The target is the DNA N-6-adenine-methyltransferase of Haemophilus phage HP1: MMTKSNTKKSDKDLWATPWWVFHYAEQYFNIKFDLDTCAMEHNTKVKNFITPEQNTLTADWQGRYCWMNPPYSNPLPFVLRAISQSVLHNKTVVMLLNVDGSTKWFDMCVRNAKEIVYITNSRIPFINNETGEETDQNNKPQMLVLFEPKAPYGSLKSSYVSLHEMKEKGMLQ

The starting design is a 70-residue minibinder: SSDEEDAERKRALRRLADAFGEFLEDLAEAGDTDPAELQRVLRRIERAIRGLDREALDAALREIIAKAAR

The predicted pose of the binder on its target:
């Protein structure tokens, strides 16, 4: 017997980033994001956002300090987009990505980012958009990746934060 | 000087293009991109860098990003 499913949807529609992750990123990097590059009205972290239909890979980005939590099934084009926006259009971009050290897009992050913050000692409990509850289905660690204009090539700073500390600091606002 | 600023801008654009070029060459090796199209895109990139033409470079890189999205 099969239960009727109403959960078939894209990764972006199913899972949302907890607000305290976003707030931690603003506090840690000392920035205020003015664009969410990958969002829907119901889950955007910033009033100004780009939807899947507008397509962040091709749309003009109308912001200087950009938050990007992209689809995780194919991160490479989004990483390339973030790097190009930083270099060509003088934007600061913070991406939230899985840690997957053998991939080409991870190597591009290492070569082009100013800083990567690794989230340790647990995994982000993403929010199920239908129930509003934290999921325990995330089986990968995440990192915050900072691209800044004019960052020296090859000068990556690697930093670490436990999930507990990220949550504690991000909930203080 | 403005000559030094231009040289630094060209180096930054070159590094960006190199990152994307490695991906495009991988696509060509896998048979995903016609060699003639690869040369066309690489020529557009080189021309844009020489002219410090960020718009033209952006357009060429968007083409590469579109291939990465497939």
């Amino acid at each position: 017997m099969m239960t009727k499913s109403n959960t078939k949807k894209s990764d972006k529609d199913l899972w949302a980033t907890p607000w305290w992750v976003f707030h931690y990123a603003e506090q840690y990097f000392n920035i205020k994001f003015d664009l969410d590059t990958c969002a829907m009205e119901h889950n955007t972290k910033v009033k100004n956002f780009i939807t899947p239909e507008q397509n962040t890979l091709t749309a003009d980005w109308q912001g200087r300090y950009c938050w990007m939590n992209p689809p995780y099934s194919n991160p490479l084009p989004f990483v390339l987009r973030a790097i190009s926006q930083s270099v060509l259009h003088n934007k600061t971009v913070v991406m939230l990505l899985n840690v997957d050290g053998s991939t080409k897009w991870f190597d591009m992050c290492v070569r082009n980012a100013k800083e990567i913050v690794y989230i340790t000692n647990s995994r982000i409990p993403f929010i199920n958009n239908e129930t509003g509850e934290e999921t325990d289905q995330n089986n990968k660690p995440q990192m915050l990746v900072l691209f800044e204009p004019k960052a020296p090539y090859g000068s990556l700073k690697s930093s670490y934060v436990s999930l507990h500390e990220m949550k504690e600091k991000g909930m203080l606002q | 000087s403005s000559d030094e600023e231009d040289a630094e801008r060209k180096r930054a654009l070159r590094r960006l293009a190199d990152a994307f070029g490695e991906f495009l060459e991988d696509l060509a090796e896998a048979g995903d991109t016609d060699p003639a199209e690869l040369q066309r895109v690489l020529r557009r990139i080189e021309r844009a860098i020489r002219g410090l033409d960020r718009e033209a470079l952006d357009a060429a890189l968007r083409e590469i990003i579109a291939k990465a999205a497939r």

The site is mostly helical. Target residues Leu76, Pro77, Leu80, Ile83, Ser84, Val87 and Leu88 form a largely hydrophobic surface, with Arg81, His89, Lys104 and the loop residues Asn74 and Tyr153 around it. The binder lays helices 1 and 3 against this surface. The structures and binding effects that follow may be plausible, but all are computed and none is measured. Each step mutates the best design so far, which we call the template.

## Step 1: position 19

We begin with glutamine in place of Ala19, a helix 1 residue that only grazes target Met108 and Asn112. Predicted binding improves greatly over the starting design, and the variant becomes the template. Gln19 lies against target Met108 and Arg111 and hydrogen-bonds to Asn112. The longer side chain probably spans a gap that alanine leaves open, bringing its amide to a polar partner.

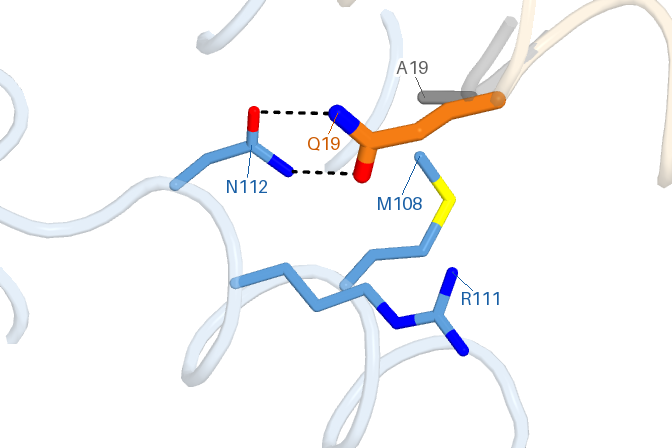
Glutamine in place of Ala19 beside target Met108, Arg111 and Asn112, with the old side chain gray, the new one orange and target residues blue. Each close-up shows one of several predicted models, with close polar atoms joined by dashes; the discussion ignores those that don't recur across predictions.

## Step 2: position 20

Next is tryptophan in place of Phe20, which rests on target Leu80 from helix 1. Set against the template, this variant is predicted to be a much weaker binder, so Phe20 stays. The indole keeps the Leu80 contact and reaches target Met108, but binder Leu16 loses target Leu88 and several polar contacts change. The larger ring may not fit without disturbing the seating of the helix.

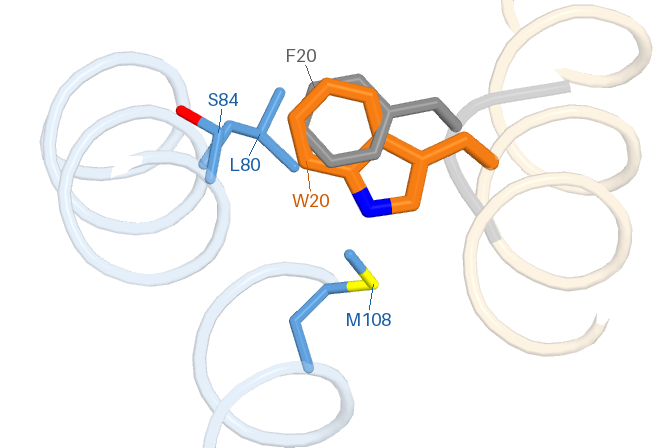
Tryptophan in place of Phe20, with target Leu80, Ser84 and Met108.

## Step 3: positions 15 and 16

Helix 1 takes isoleucine in place of Arg15, which leans on target Tyr153, and threonine in place of Leu16, which sits among target Ile83, Ser84, Val87 and Leu88. Relative to the template, the pair seems to leave predicted complex formation about the same, and neither is kept. Ile15 still meets Tyr153, while Thr16 trades the leucine's packing for a hydrogen bond to that tyrosine. New polar contacts, including one from the binder's Ala12 backbone to Tyr153, may offset the lost packing.

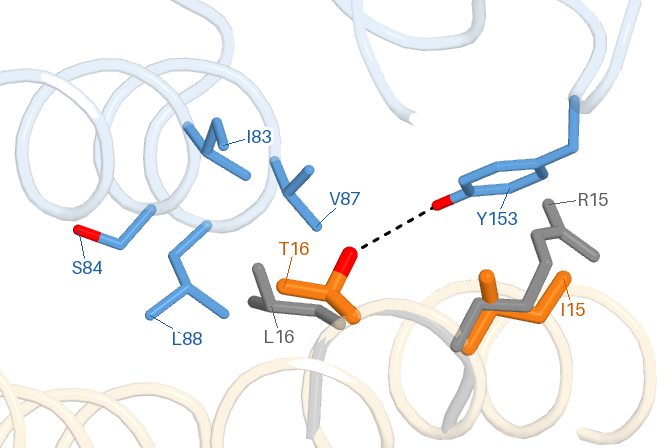
Isoleucine in place of Arg15 and threonine in place of Leu16, with target Ile83, Ser84, Val87, Leu88 and Tyr153.

## Step 4: position 30

Here we have glycine in place of Ala30, a helix 1 residue with no lasting target contact. Computed binding holds steady, and the template is unchanged. Gly30 makes no lasting contact either. Glycine usually costs a helix some stability, but any such cost does not show at this position away from the interface.

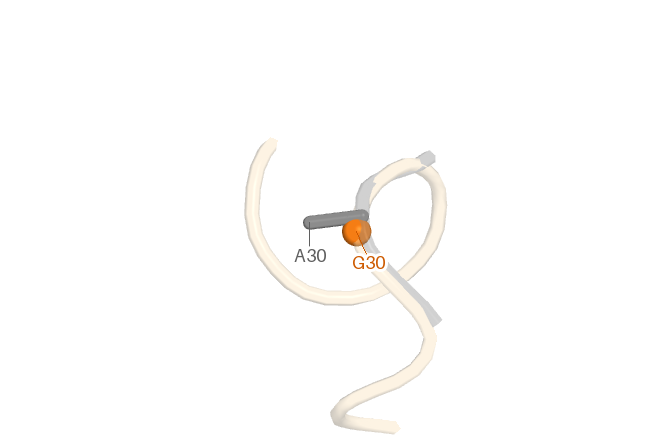
Glycine in place of Ala30, with no target residue near enough to draw.

## Step 5: position 20

This step puts methionine in place of Phe20, the ring lying on target Leu80. The variant is predicted to bind more weakly than the template and is dropped. Met20 still touches Leu80, while the salt bridge to target Lys104 passes from binder Asp26 to Glu22, and binder Asp58 loses its bridge to target Arg81. Taken with tryptophan, this suggests a space suited to phenyl size and shape, which a flexible chain fills less well.

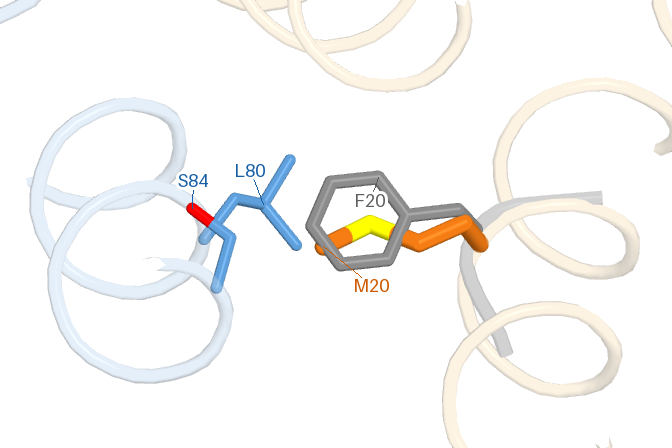
Methionine in place of Phe20, with target Leu80 and Ser84.

## Step 6: positions 13 and 58

Two mutations come together: tyrosine in place of Leu13 on helix 1 and serine in place of Asp58 on helix 3. Leu13 just brushes target Val87 and Leu88, whereas Asp58 forms a salt bridge with target Arg81, touches Leu88 and hydrogen-bonds to His89. The pair seems to favor complex formation slightly in the prediction, and both enter the template.

Tyr13 settles against target Leu88, Ser58 retains only the His89 hydrogen bond, and binder Arg54 gains contact with that histidine. Better coverage of Leu88 by the aromatic ring is a possible reason, though the two effects cannot be separated.

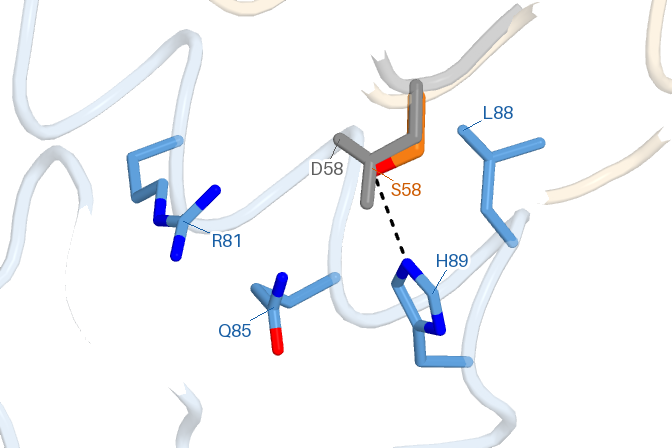
Serine in place of Asp58, with target Arg81, Gln85, Leu88 and His89.

## Step 7: positions 54 and 58

Helix 3 receives serine in place of Arg54, which lies along target Leu88 and His89, and aspartate in place of Ser58, which hydrogen-bonds to His89. Predicted binding stays level with the template, so neither is carried forward. Ser54 touches only Leu88, and Asp58 recovers its earlier contacts, including the salt bridge to target Arg81. Either the changes cancel or that bridge is worth little, as is common for charge pairs near solvent.

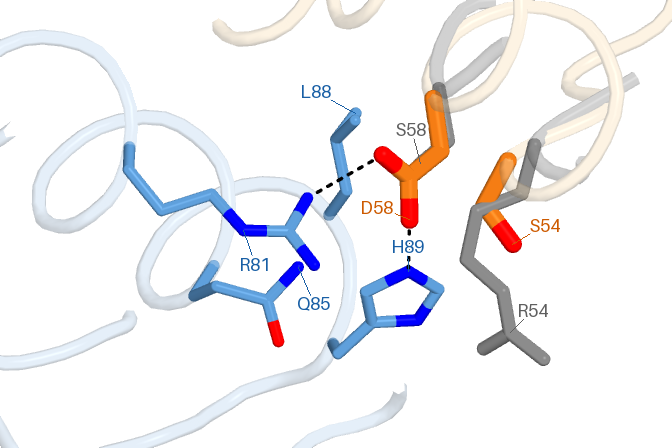
Serine in place of Arg54 and aspartate in place of Ser58, with target Arg81, Gln85, Leu88 and His89.

## Step 8: positions 55 and 69

Also on helix 3, we have tyrosine in place of Glu55, which scarcely reaches target His89, and phenylalanine in place of Ala69, which sits on target Pro77. The variant is modelled as a far weaker binder than the template and is discarded. The binder adopts a different pose, with Phe69 against target Trp15, Tyr72 and Phe126 and a backbone hydrogen bond to target Asn69. Tyr55 finds no consistent partner. Perhaps the original pose has no room for a ring beside Pro77, although neither mutation is tested alone.

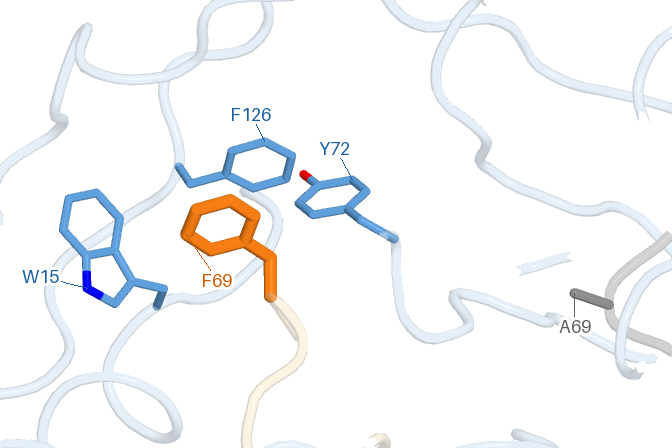
Phenylalanine in place of Ala69, with the old binder laid onto the new pose and target Trp15, Tyr72 and Phe126 drawn.

## Step 9: positions 19 and 26

Helix 1 takes tyrosine in place of Gln19, which contacts target Arg111 and hydrogen-bonds to Asn112, and glutamate in place of Asp26, which pairs with target Lys104. Relative to the template, these mutations are predicted to disfavor complex formation, and they are not kept. Tyr19 preserves the hydrogen bond and lies against target Leu80, Met108 and Asn112, and Glu26 preserves the salt bridge. Losses elsewhere may contribute: binder Glu22 no longer pairs with target Arg111, and binder Ile65 leaves target Pro77. This step alone cannot assign the cost to either mutation.

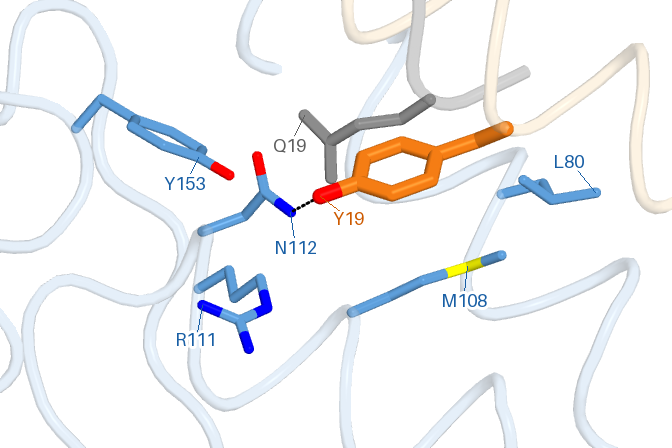
Tyrosine in place of Gln19, with target Leu80, Met108, Arg111, Asn112 and Tyr153.

## Step 10: positions 18 and 19

Now comes arginine in place of Asp18, which has no regular target partner, with isoleucine in place of Gln19, the partner of target Arg111 and Asn112. Predicted binding deteriorates slightly, and the template stands. Arg18 also stays clear of the target. Ile19 touches Asn112, but its side chain cannot hydrogen-bond, and binder Ser58 loses its bond to target His89. The missing polar contacts could explain the small decline, though the charge reversal at position 18 may share in it.

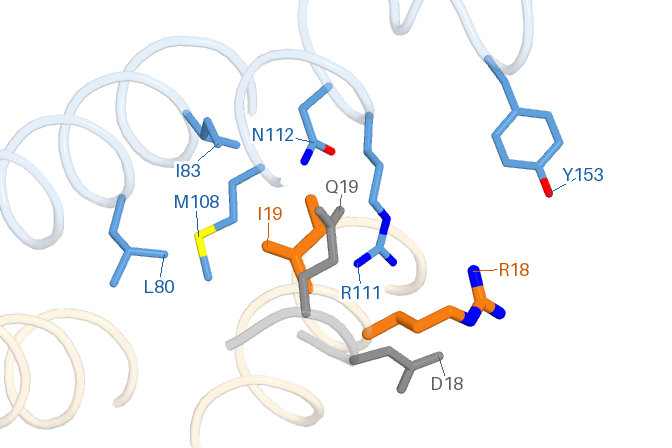
Arginine in place of Asp18 and isoleucine in place of Gln19, with target residues including Met108, Arg111 and Asn112.

## Step 11: positions 64 and 66

This step puts valine in place of Ile64 and glutamate in place of Ala66, two helix 3 residues without persistent target contacts. Set against the template, the variant is an equivalent binder by prediction and is not adopted. Val64 remains off the interface, while Glu66 and binder Arg62 now touch target Thr58. These peripheral contacts probably add little, or are balanced by losses such as that between binder Ala68 and target Leu76.

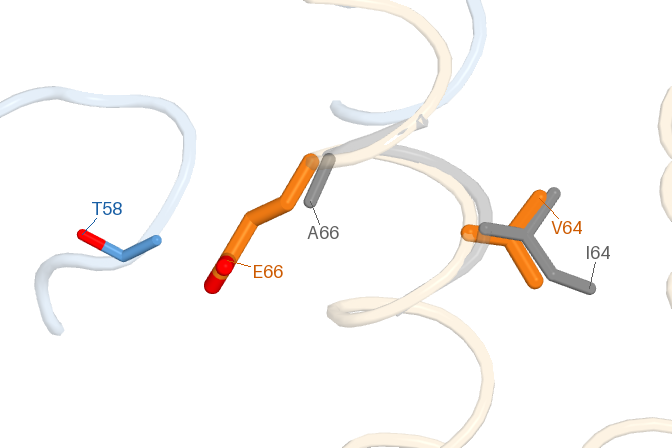
Valine in place of Ile64 and glutamate in place of Ala66, with target Thr58.

## Step 12: position 19

Tyrosine in place of Gln19 now appears alone, again replacing the side chain that meets target Arg111 and Asn112. It seems to leave computed complex formation unaffected, and the template keeps glutamine. Tyr19 hydrogen-bonds to Asn112 and exchanges the Arg111 contact for target Leu80 and Met108, apparently an even trade. The decline in step 9 therefore points to Glu26, alone or in combination with the tyrosine. Binder Glu22 loses its Arg111 bridge here too, so that loss is unlikely to explain it.

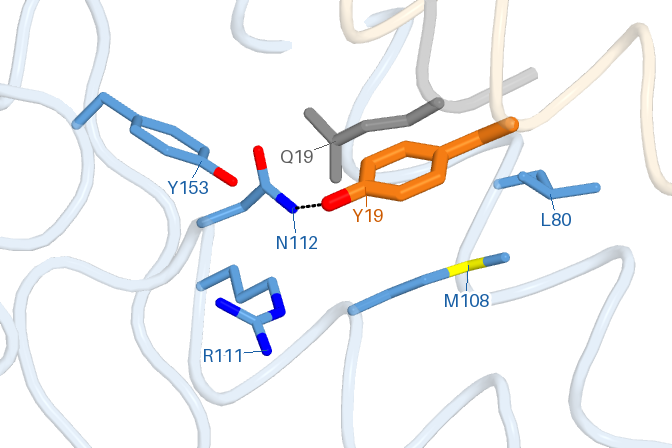
Tyrosine in place of Gln19 as a single mutation, with target Leu80, Met108, Arg111, Asn112 and Tyr153.

## Step 13: position 57

Next we have phenylalanine in place of the binder's Leu57, which meets target Leu88 from helix 3. Modelled binding holds steady versus the template, so leucine stays. Phe57 contacts the same Leu88, while binder Leu16 loses touch with it. The larger side chain may simply redistribute packing around a residue that is already well covered.

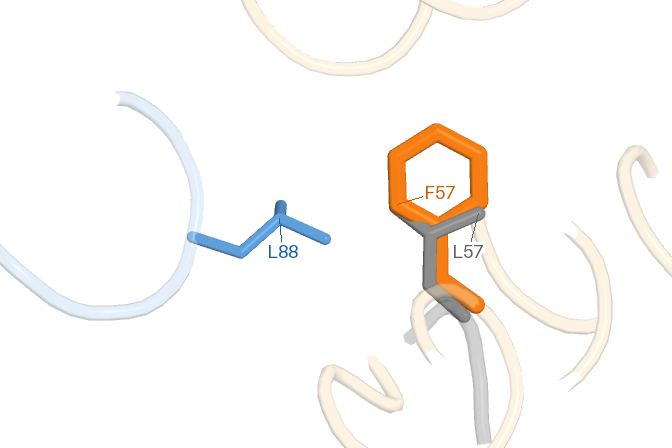
Phenylalanine in place of binder Leu57, with target Leu88.

## Step 14: position 23

Helix 1 receives valine in place of Phe23, which rests against target Leu76 and Lys104. The variant is predicted to be a slightly stronger binder and becomes the template. Val23 keeps the Lys104 contact and meets target Leu80 instead of Leu76, and binder Glu22 gains a salt bridge to Lys104. A compact hydrophobic group may fit more easily here and leave the lysine room to pair with both Glu22 and Asp26.

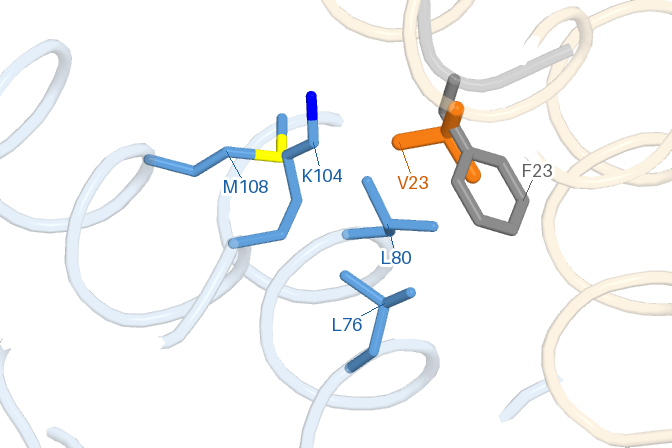
Valine in place of Phe23, with target Leu76, Leu80, Lys104 and Met108.

## Step 15: position 19

Here the mutation is aspartate in place of Gln19, which lies against target Arg111 and hydrogen-bonds to Asn112. Relative to the template, predicted complex formation seems unchanged, and glutamine is retained. Asp19 keeps the hydrogen bond, touches target Met108 and forms a salt bridge with Arg111. Any gain may be offset by the cost of desolvating the carboxylate, or by binder Glu22 now lying near the like charge of target Asp107.

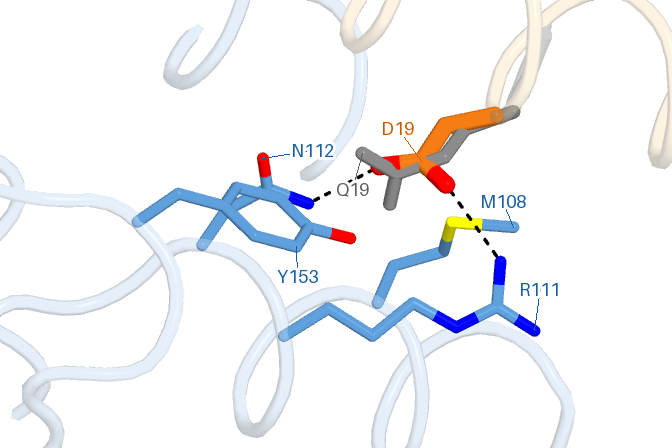
Aspartate in place of Gln19, with target Met108, Arg111, Asn112 and Tyr153.

## The final design and what the target favors

The best design overall carries Tyr13, Gln19, Val23 and Ser58: SSDEEDAERKRAYRRLADQFGEVLEDLAEAGDTDPAELQRVLRRIERAIRGLDREALSAALREIIAKAAR

It is predicted to bind far better than the starting design, and its interface is modelled with confidence.

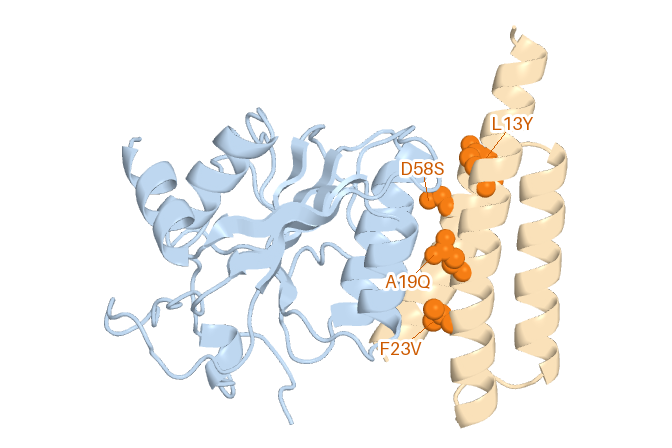
The whole final complex, with the target pale blue, the binder pale orange and the side chains that differ from the start as orange spheres.

The predictions favor a hydrophobic core with polar contacts at its edge. On binder helix 1, Tyr13 and Leu16 cover the region around target Leu88, while Phe20 and Val23 cover target Leu80. On helix 3, Arg54 and Leu57 also meet Leu88, Ser58 hydrogen-bonds to target His89, and Ile65, Ala68 and Ala69 gather around target Pro77. Binder Glu22 and Asp26 pair with target Lys104, and Glu22 also with Arg111.

The clearest gain comes at binder position 19, where the predictions favor a side chain able to hydrogen-bond to target Asn112, with glutamine, tyrosine and aspartate serving about equally. They prefer phenylalanine at 20 and, slightly, valine over phenylalanine at 23. They argue against tryptophan or methionine at 20, glutamate at 26 alongside Tyr19, and the bulky pairing of Tyr55 with Phe69. Extra bulk or an added salt bridge does not reliably improve predicted binding at this site, where fit seems to matter more.